Biochemist: The target is a bacterial inosine monophosphate cyclohydrolase-like domain-containing protein: MGGRRLEPSNLFERLEQNAYPGRGIVLGLTPDGARAVLAYFIMGRSAGSRSRAFVKNGNDLGIHMLDGGRIADTSLILYAPLRTLHRATIVTNGDQTDTICDALKNGRSFEDSLRARTFEPDAPHYTPRISGMQSFLGGYVYKLSILKSADKDGTATLRQAFDYEPVCGVGHLIHTYQADGAVLPSFCGEPAAVSLPNERKAFADSLWGALNPENRVSLYVRYTDLASGTYEDAIYNQYAAKEAQA

The starting design is a 92-residue minibinder: MKIPKDLEELKKMSEEELVDFLLEFFDEIKDEPEEGRANRIEGLLFIVFLDSDENEKYKEMKEHFKGFAYNGKPSKEKIKELAKKVKEILEK

Predicted structure:
Amino acid sequence: MGGRRLEPSNLFERLEQNAYPGRGIVLGLTPDGARAVLAYFIMGRSAGSRSRAFVKNGNDLGIHMLDGGRIADTSLILYAPLRTLHRATIVTNGDQTDTICDALKNGRSFEDSLRARTFEPDAPHYTPRISGMQSFLGGYVYKLSILKSADKDGTATLRQAFDYEPVCGVGHLIHTYQADGAVLPSFCGEPAAVSLPNERKAFADSLWGALNPENRVSLYVRYTDLASGTYEDAIYNQYAAKEAQA
Amino acid sequence: MKIPKDLEELKKMSEEELVDFLLEFFDEIKDEPEEGRANRIEGLLFIVFLDSDENEKYKEMKEHFKGFAYNGKPSKEKIKELAKKVKEILEK
């Protein structure tokens, strides 16, 4: 046994100690075993990356560009970070959401769908593509994936996938950047095992509070009841105007 | 090869049609590495059951497909046995 983890770490402390994890996915299971947990957050250090908001579209999620704190064009999304299928939920940091969904609908696996994708072409960072899948068919399981540059020059793609059987009260966190920096280093290693609470609102409030307030842009949290298949969710947007509420 | 897009399409296939489909399916994937074949089987069962509530049938059917990724192209006799099990599961 080579010094392996024995206990999941505190998600909120981990994020408080990292000023810029970039975009992140958490998947897991509540301590009572009753609900599947999903969280997706985005952060930004530039005006462009901050001028964004999460918007719910039915059971799916979209990212829209803002203009003066309002949705610039309600008919256009930048990408769909989350798609809901009958027995599965897909969450990613880019347009590979649709790559995965299309592949699943053609009888290809989560892993196979991502063989056609790579990291972002944003030298010098080569931002990883991170992806997650919750499957509820025949029992709850979840997967995480990262596609990142195998070197600092973007010459080859490293593809990793992590297949999890759920453990009560445990989730796994993956994010695009290991830490803040002038050249943002890609996430390295296995997704972090983190403790999750039973209560969605408390989880979402604490996660939002743990994200660096200068860099946080949006957060989405969903708790799916494994017995009924229904879910409760919440969206937090830092930069979207609130006066459009009825 | 036309993959059944849901459980209703699979149910409509006669046992003979199912044998022909499975023979074609396993022939198409025969040259993929073991993990690739396992992924193709997973994807097939996933899309067939994705829009259904038949979780127990899905789990049972997975058990009968277990092992078909590992031993090369299955014989016609094994495919016929599999097709018969699939029809039995669907008729429960």

What does the site look like?

Structural biologist: The target offers a hydrophobic patch of L85, A88, L104, M133 and L137, bordered by polar residues and a loop running through G107, R108 and S109. The binder lays helix 3 across it, while helix 4 meets the target's L137 and G138. All structures and binding effects discussed here are computed, not measured.

Biochemist: The first trial is F46->L. The binder's F46, in helix 3, rests against the target's A88, L104, M133 and L137. Is the variant a poorer binder than the starting design?

Structural biologist: Yes, it is predicted to be poorer, so F46 stays. The variant cannot be placed reliably on the target, leaving its contacts unknown. Leucine may be too small to span the patch that the aromatic ring covers.

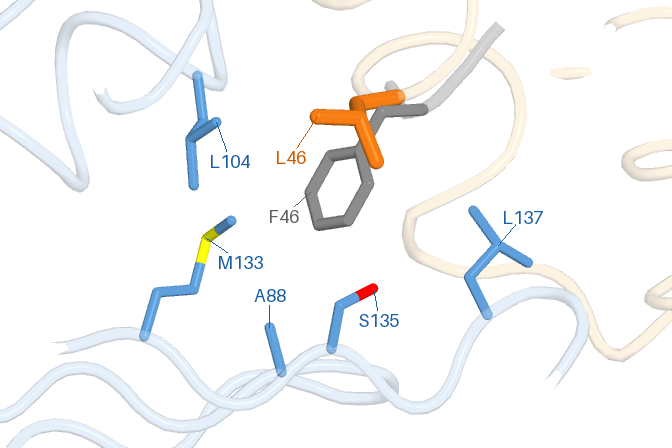
F46->L, with the old side chain in gray, the new one in orange, and target residues A88, L104, M133, S135 and L137 in blue. In every panel, a dashed line is a polar contact in that particular model; only those that persist from model to model count as bonds in the text.

Biochemist: In helix 4, the binder's N55 touches the target's G138 and hydrogen-bonds to its backbone. What happens to affinity with N55->G?

Structural biologist: Predicted affinity rises sharply, and this becomes the current lead. G55 only grazes the target's L137 and G138, and the binder's Y58 also loses contact with G138. These losses don't explain the gain; perhaps glycine relieves crowding or allows a more comfortable backbone conformation.

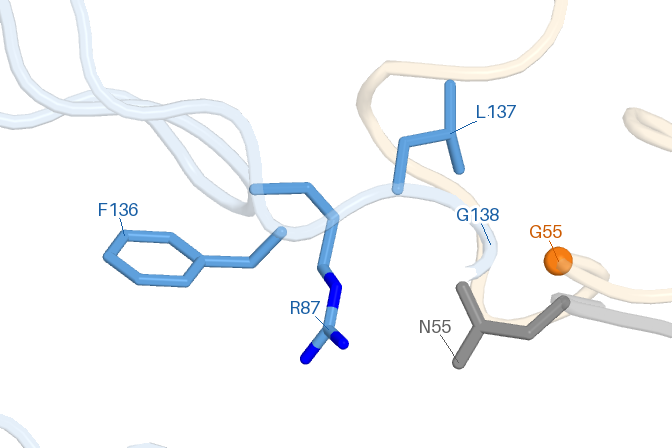
N55->G beside target residues R87, F136, L137 and G138.

Biochemist: The binder's I47, in helix 3, lies against the target's K105 and G107. Should I prioritize I47->K when choosing which binders to make?

Structural biologist: Yes, modelled binding rises a great deal, and the edit is carried forward. K47 keeps both contacts, reaches the target's N106 and hydrogen-bonds to the backbone of K105. A target helix ends here, so lysine probably suits the spot by offering its amino group to an exposed carbonyl while its carbon chain preserves the packing.

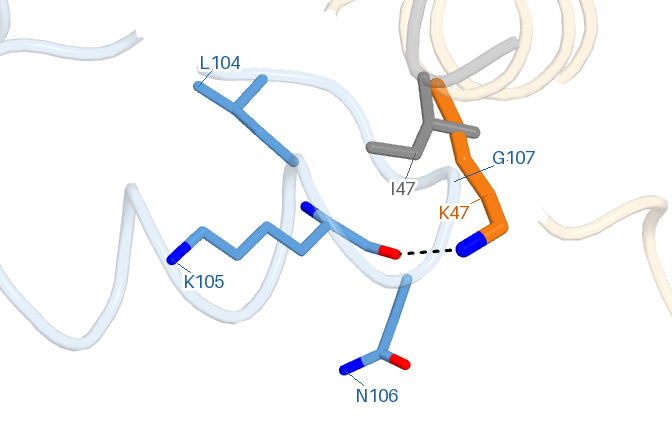
I47->K beside target residues L104, K105, N106 and G107.

Biochemist: G72->P/K78->E changes a loop residue and a helix 5 residue of the binder, neither in steady contact with the target. Is this variant a stronger binder than the current lead?

Structural biologist: No, it is predicted to be about equivalent, and neither edit is kept. The new residues make no lasting contact either, which may be why stiffening the loop and reversing a charge matter so little.

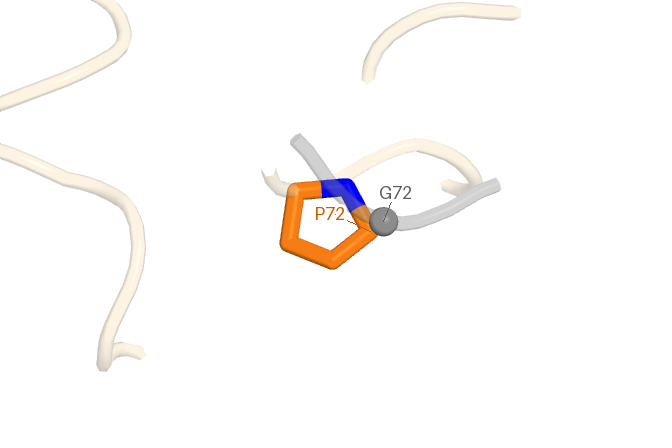
G72->P, with no target residue near enough to draw.

Biochemist: The binder's I3, in a loop, brushes the target's N106 and G107, while its V48, in helix 3, has no steady target contact. What's I3->L/V48->I likely to do to binding?

Structural biologist: The prediction is that it enhances binding, and both edits join the current lead. L3 brushes the same residues and I48 still has no steady contact, so the interface offers no clear explanation. The binder's own packing may improve, but neither edit can be credited alone.

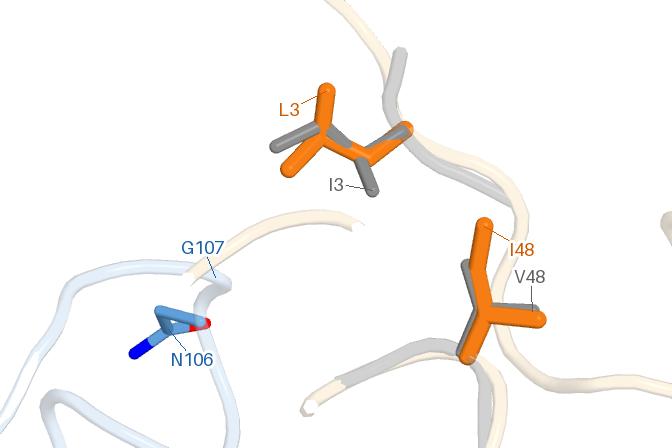
I3->L/V48->I with target residues N106 and G107.

Biochemist: In helix 3, the binder's G43 lightly touches the target's G107, R108 and S109, and its neighbor L44 just reaches G107. Is the G43->N/L44->Y variant a poorer binder than the current lead?

Structural biologist: Yes, it is computed to be far poorer and is dropped. N43 presses on the target's S109, and Y44 has no stable contact. The binder's R40 leaves the target's R108, and its E42 moves away from the target's E111. Separating like charges should help, so I suspect that added bulk shifts the helix unfavorably, though either edit could be responsible.

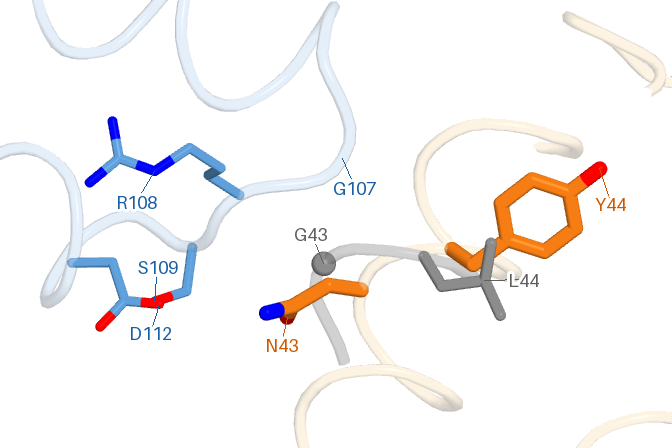
G43->N/L44->Y beside target residues G107, R108, S109 and D112.

Biochemist: At those same two binder positions skimming the target loop, what happens to affinity with G43->H/L44->D?

Structural biologist: Predicted affinity falls steeply, and the current lead stands. No dependable bound arrangement emerges, so any reason is tentative. Histidine may crowd the loop, and aspartate in place of leucine may destabilize the binder's helix.

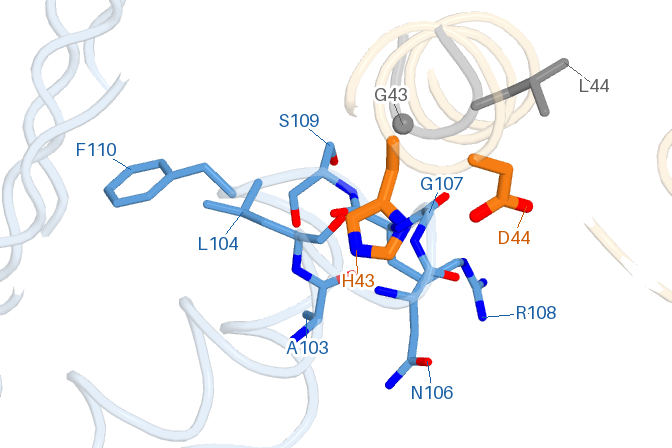
G43->H/L44->D laid onto the earlier design's pose, with target residues including L104, N106, G107, R108 and S109.

Biochemist: The binder's C-terminal K92 has no steady contact with the target. Should I prioritize K92->Q?

Structural biologist: There is no particular reason to; expected binding is essentially unchanged, and K92 stays. Glutamine finds no steady partner either, so this charge seems unimportant to the interface.

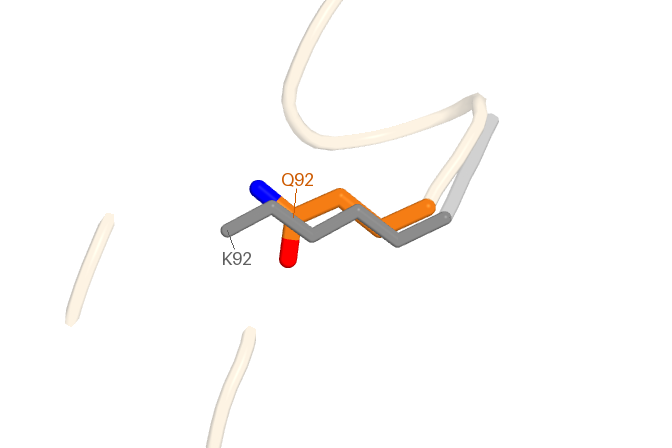
K92->Q, with no target residue close enough to show.

Biochemist: The binder's Y58, in helix 4, leans on the target's L137. Is the Y58->E variant a stronger binder than the current lead?

Structural biologist: No, it is predicted to be much weaker, so tyrosine remains. E58 still touches L137, but the binder's F46 loses contact with the target's A88. A carboxylate is probably a poor substitute for an aromatic ring beside leucine, and the disturbance seems to spread into the hydrophobic patch.

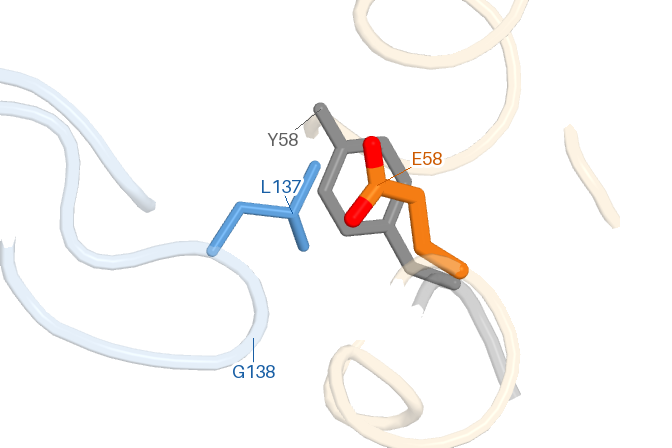
Y58->E beside target residues L137 and G138.

Biochemist: The binder's G43 skims the target's G107 to S109, and its loop residue S52 grazes the target's H86, R87 and L137. What's G43->D/S52->Y likely to do to binding?

Structural biologist: It is expected to diminish binding greatly, and the pair is discarded. D43 sits against the target's R108 and S109, while Y52 grazes only H86 and R87. The binder's L50 gains a backbone hydrogen bond with the target's R87, but its R40 and E42 again part from the target's R108 and E111. Aspartate beside arginine looks attractive, yet lack of room may outweigh charge. The tyrosine could also contribute.

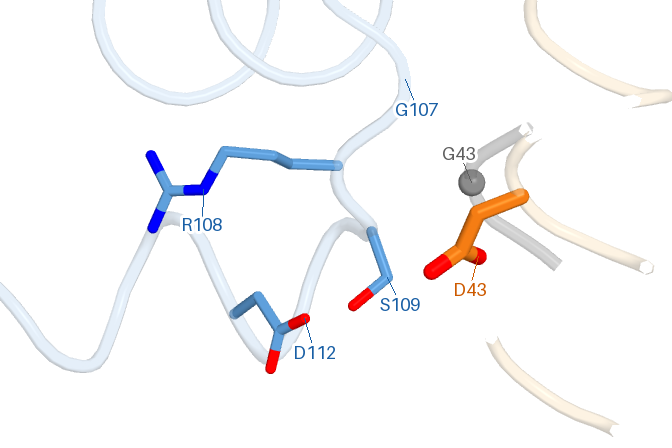
G43->D beside target residues G107, R108, S109 and D112.

Biochemist: In the current lead, L50 of helix 3 contacts the target's L85. Is the L50->W variant a poorer binder?

Structural biologist: Yes, far poorer in the predictions, so L50 is retained. Tryptophan reaches the target's L85, L104 and K105. However, the binder's K47 stops packing against K105 and N106, and its D53 loses a hydrogen bond to the target's H86. The large ring apparently gains its contacts at its neighbors' expense.

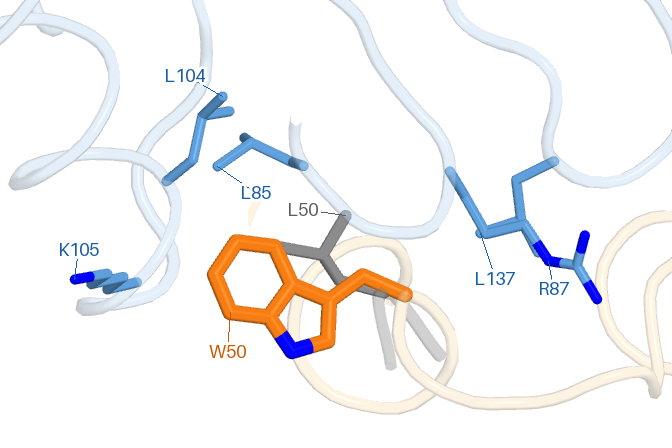
L50->W among target residues L85, R87, L104, K105 and L137.

Biochemist: The binder's K47 lies along the target's K105, N106 and G107, hydrogen-bonding to the K105 backbone. What happens to affinity with K47->R?

Structural biologist: Computed affinity falls, and lysine stays. Arginine touches the same residues but lacks the hydrogen bond. That suggests positive charge alone is not enough, and that lysine's compact tip meets the backbone better than a broad guanidinium group does.

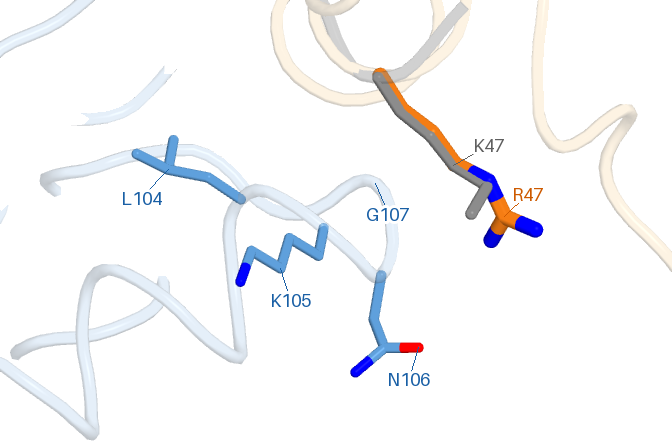
K47->R beside target residues L104, K105, N106 and G107.

Biochemist: The binder's L44 makes only glancing contact with the target's G107. Should I prioritize L44->F?

Structural biologist: Not especially; predicted binding is about the same, and L44 remains. F44 forms a backbone-to-backbone hydrogen bond with G107, without evident benefit. Since an aromatic ring is tolerated here, G43->N looks the likelier cause of the loss with G43->N/L44->Y, although tyrosine and phenylalanine need not behave alike.

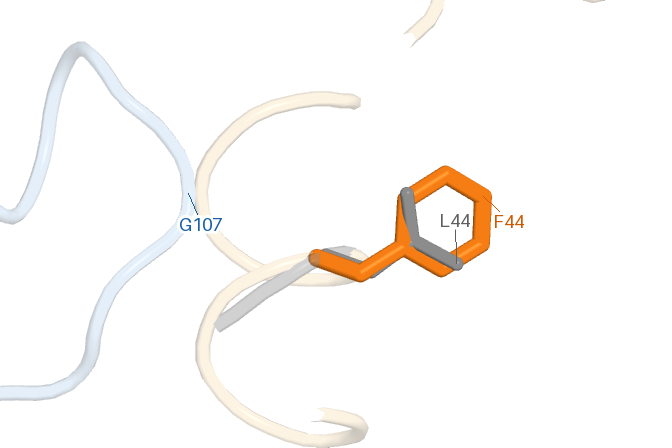
L44->F beside target residue G107.

Biochemist: In helix 3, the binder's R40 rests against the target's R108 despite their like charges, and its G43 skims the same loop. Is the R40->Y/G43->H variant a stronger binder than the current lead?

Structural biologist: No, it is modelled as much weaker and is set aside. Its position on the target is too uncertain to assign contacts. Every variant replacing G43 fares badly, which points to a need for glycine, though each also carries a second edit.

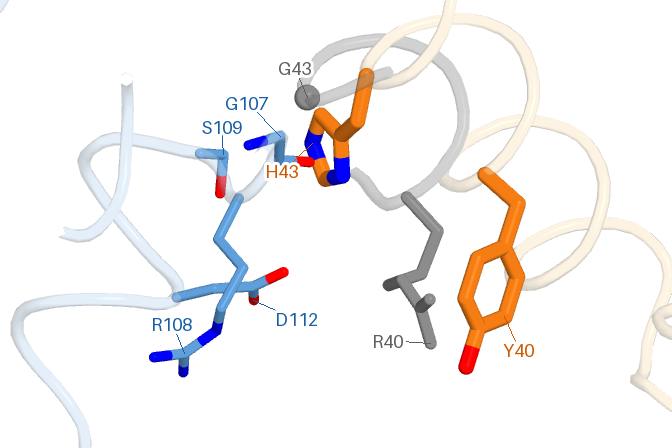
R40->Y/G43->H beside target residues G107, R108, S109 and D112.

Biochemist: The binder's V86, in helix 5, has no lasting target contact. What's V86->I likely to do to binding?

Structural biologist: Likely nothing, according to the prediction, so the current lead is unchanged. Isoleucine doesn't engage the target either, and the binder presumably accommodates the extra carbon.

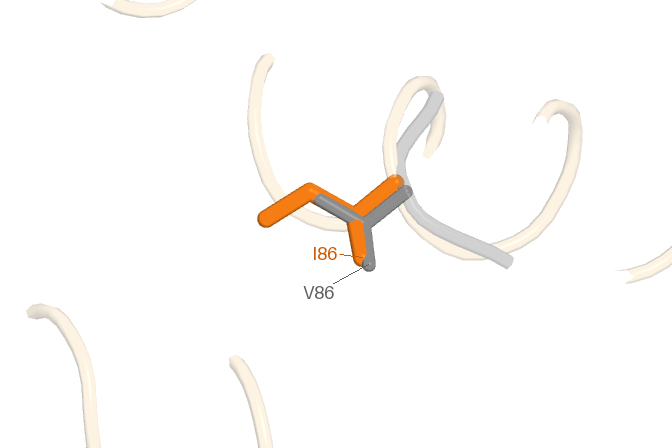
V86->I, with no target residue within drawing range.

Biochemist: Which design comes out best overall?

Structural biologist: The one carrying I3->L/I47->K/V48->I/N55->G. It is predicted to bind far better than the start, with a confidently modelled interface. Its sequence is: MKLPKDLEELKKMSEEELVDFLLEFFDEIKDEPEEGRANRIEGLLFKIFLDSDEGEKYKEMKEHFKGFAYNGKPSKEKIKELAKKVKEILEK

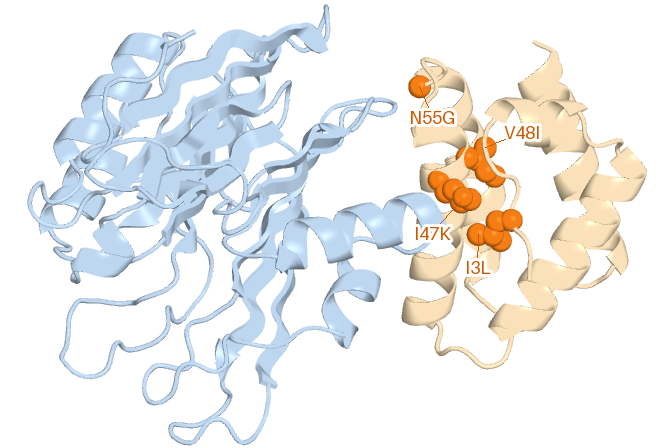
The final complex, with the target in pale blue, the binder in pale orange and side chains that differ from the start as orange spheres.

Biochemist: So what does this target want from a binder?

Structural biologist: The predictions favor a hydrophobic center that fits without crowding. The binder's aromatic F46 covers the target's A88, L104, M133 and L137, its medium-sized L50 meets L85, and its F49 and Y58 rest on L137. At the edges, they favor lysine at binder position 47 to reach the target's K105 backbone, glycine at 55, and probably glycine at 43. The binder's L3 and I48 help as a pair.

The modelled rim also links the binder's N39, E42 and D53 to the target's D112, K143 and H86, respectively, though no trial edits those positions.

The predictions argue against shrinking binder position 46 to leucine, enlarging 50 to tryptophan, placing glutamate at 58 or arginine at 47, and, with less certainty, adding a side chain at 43. They appear to reward a close fit more than additional contacts.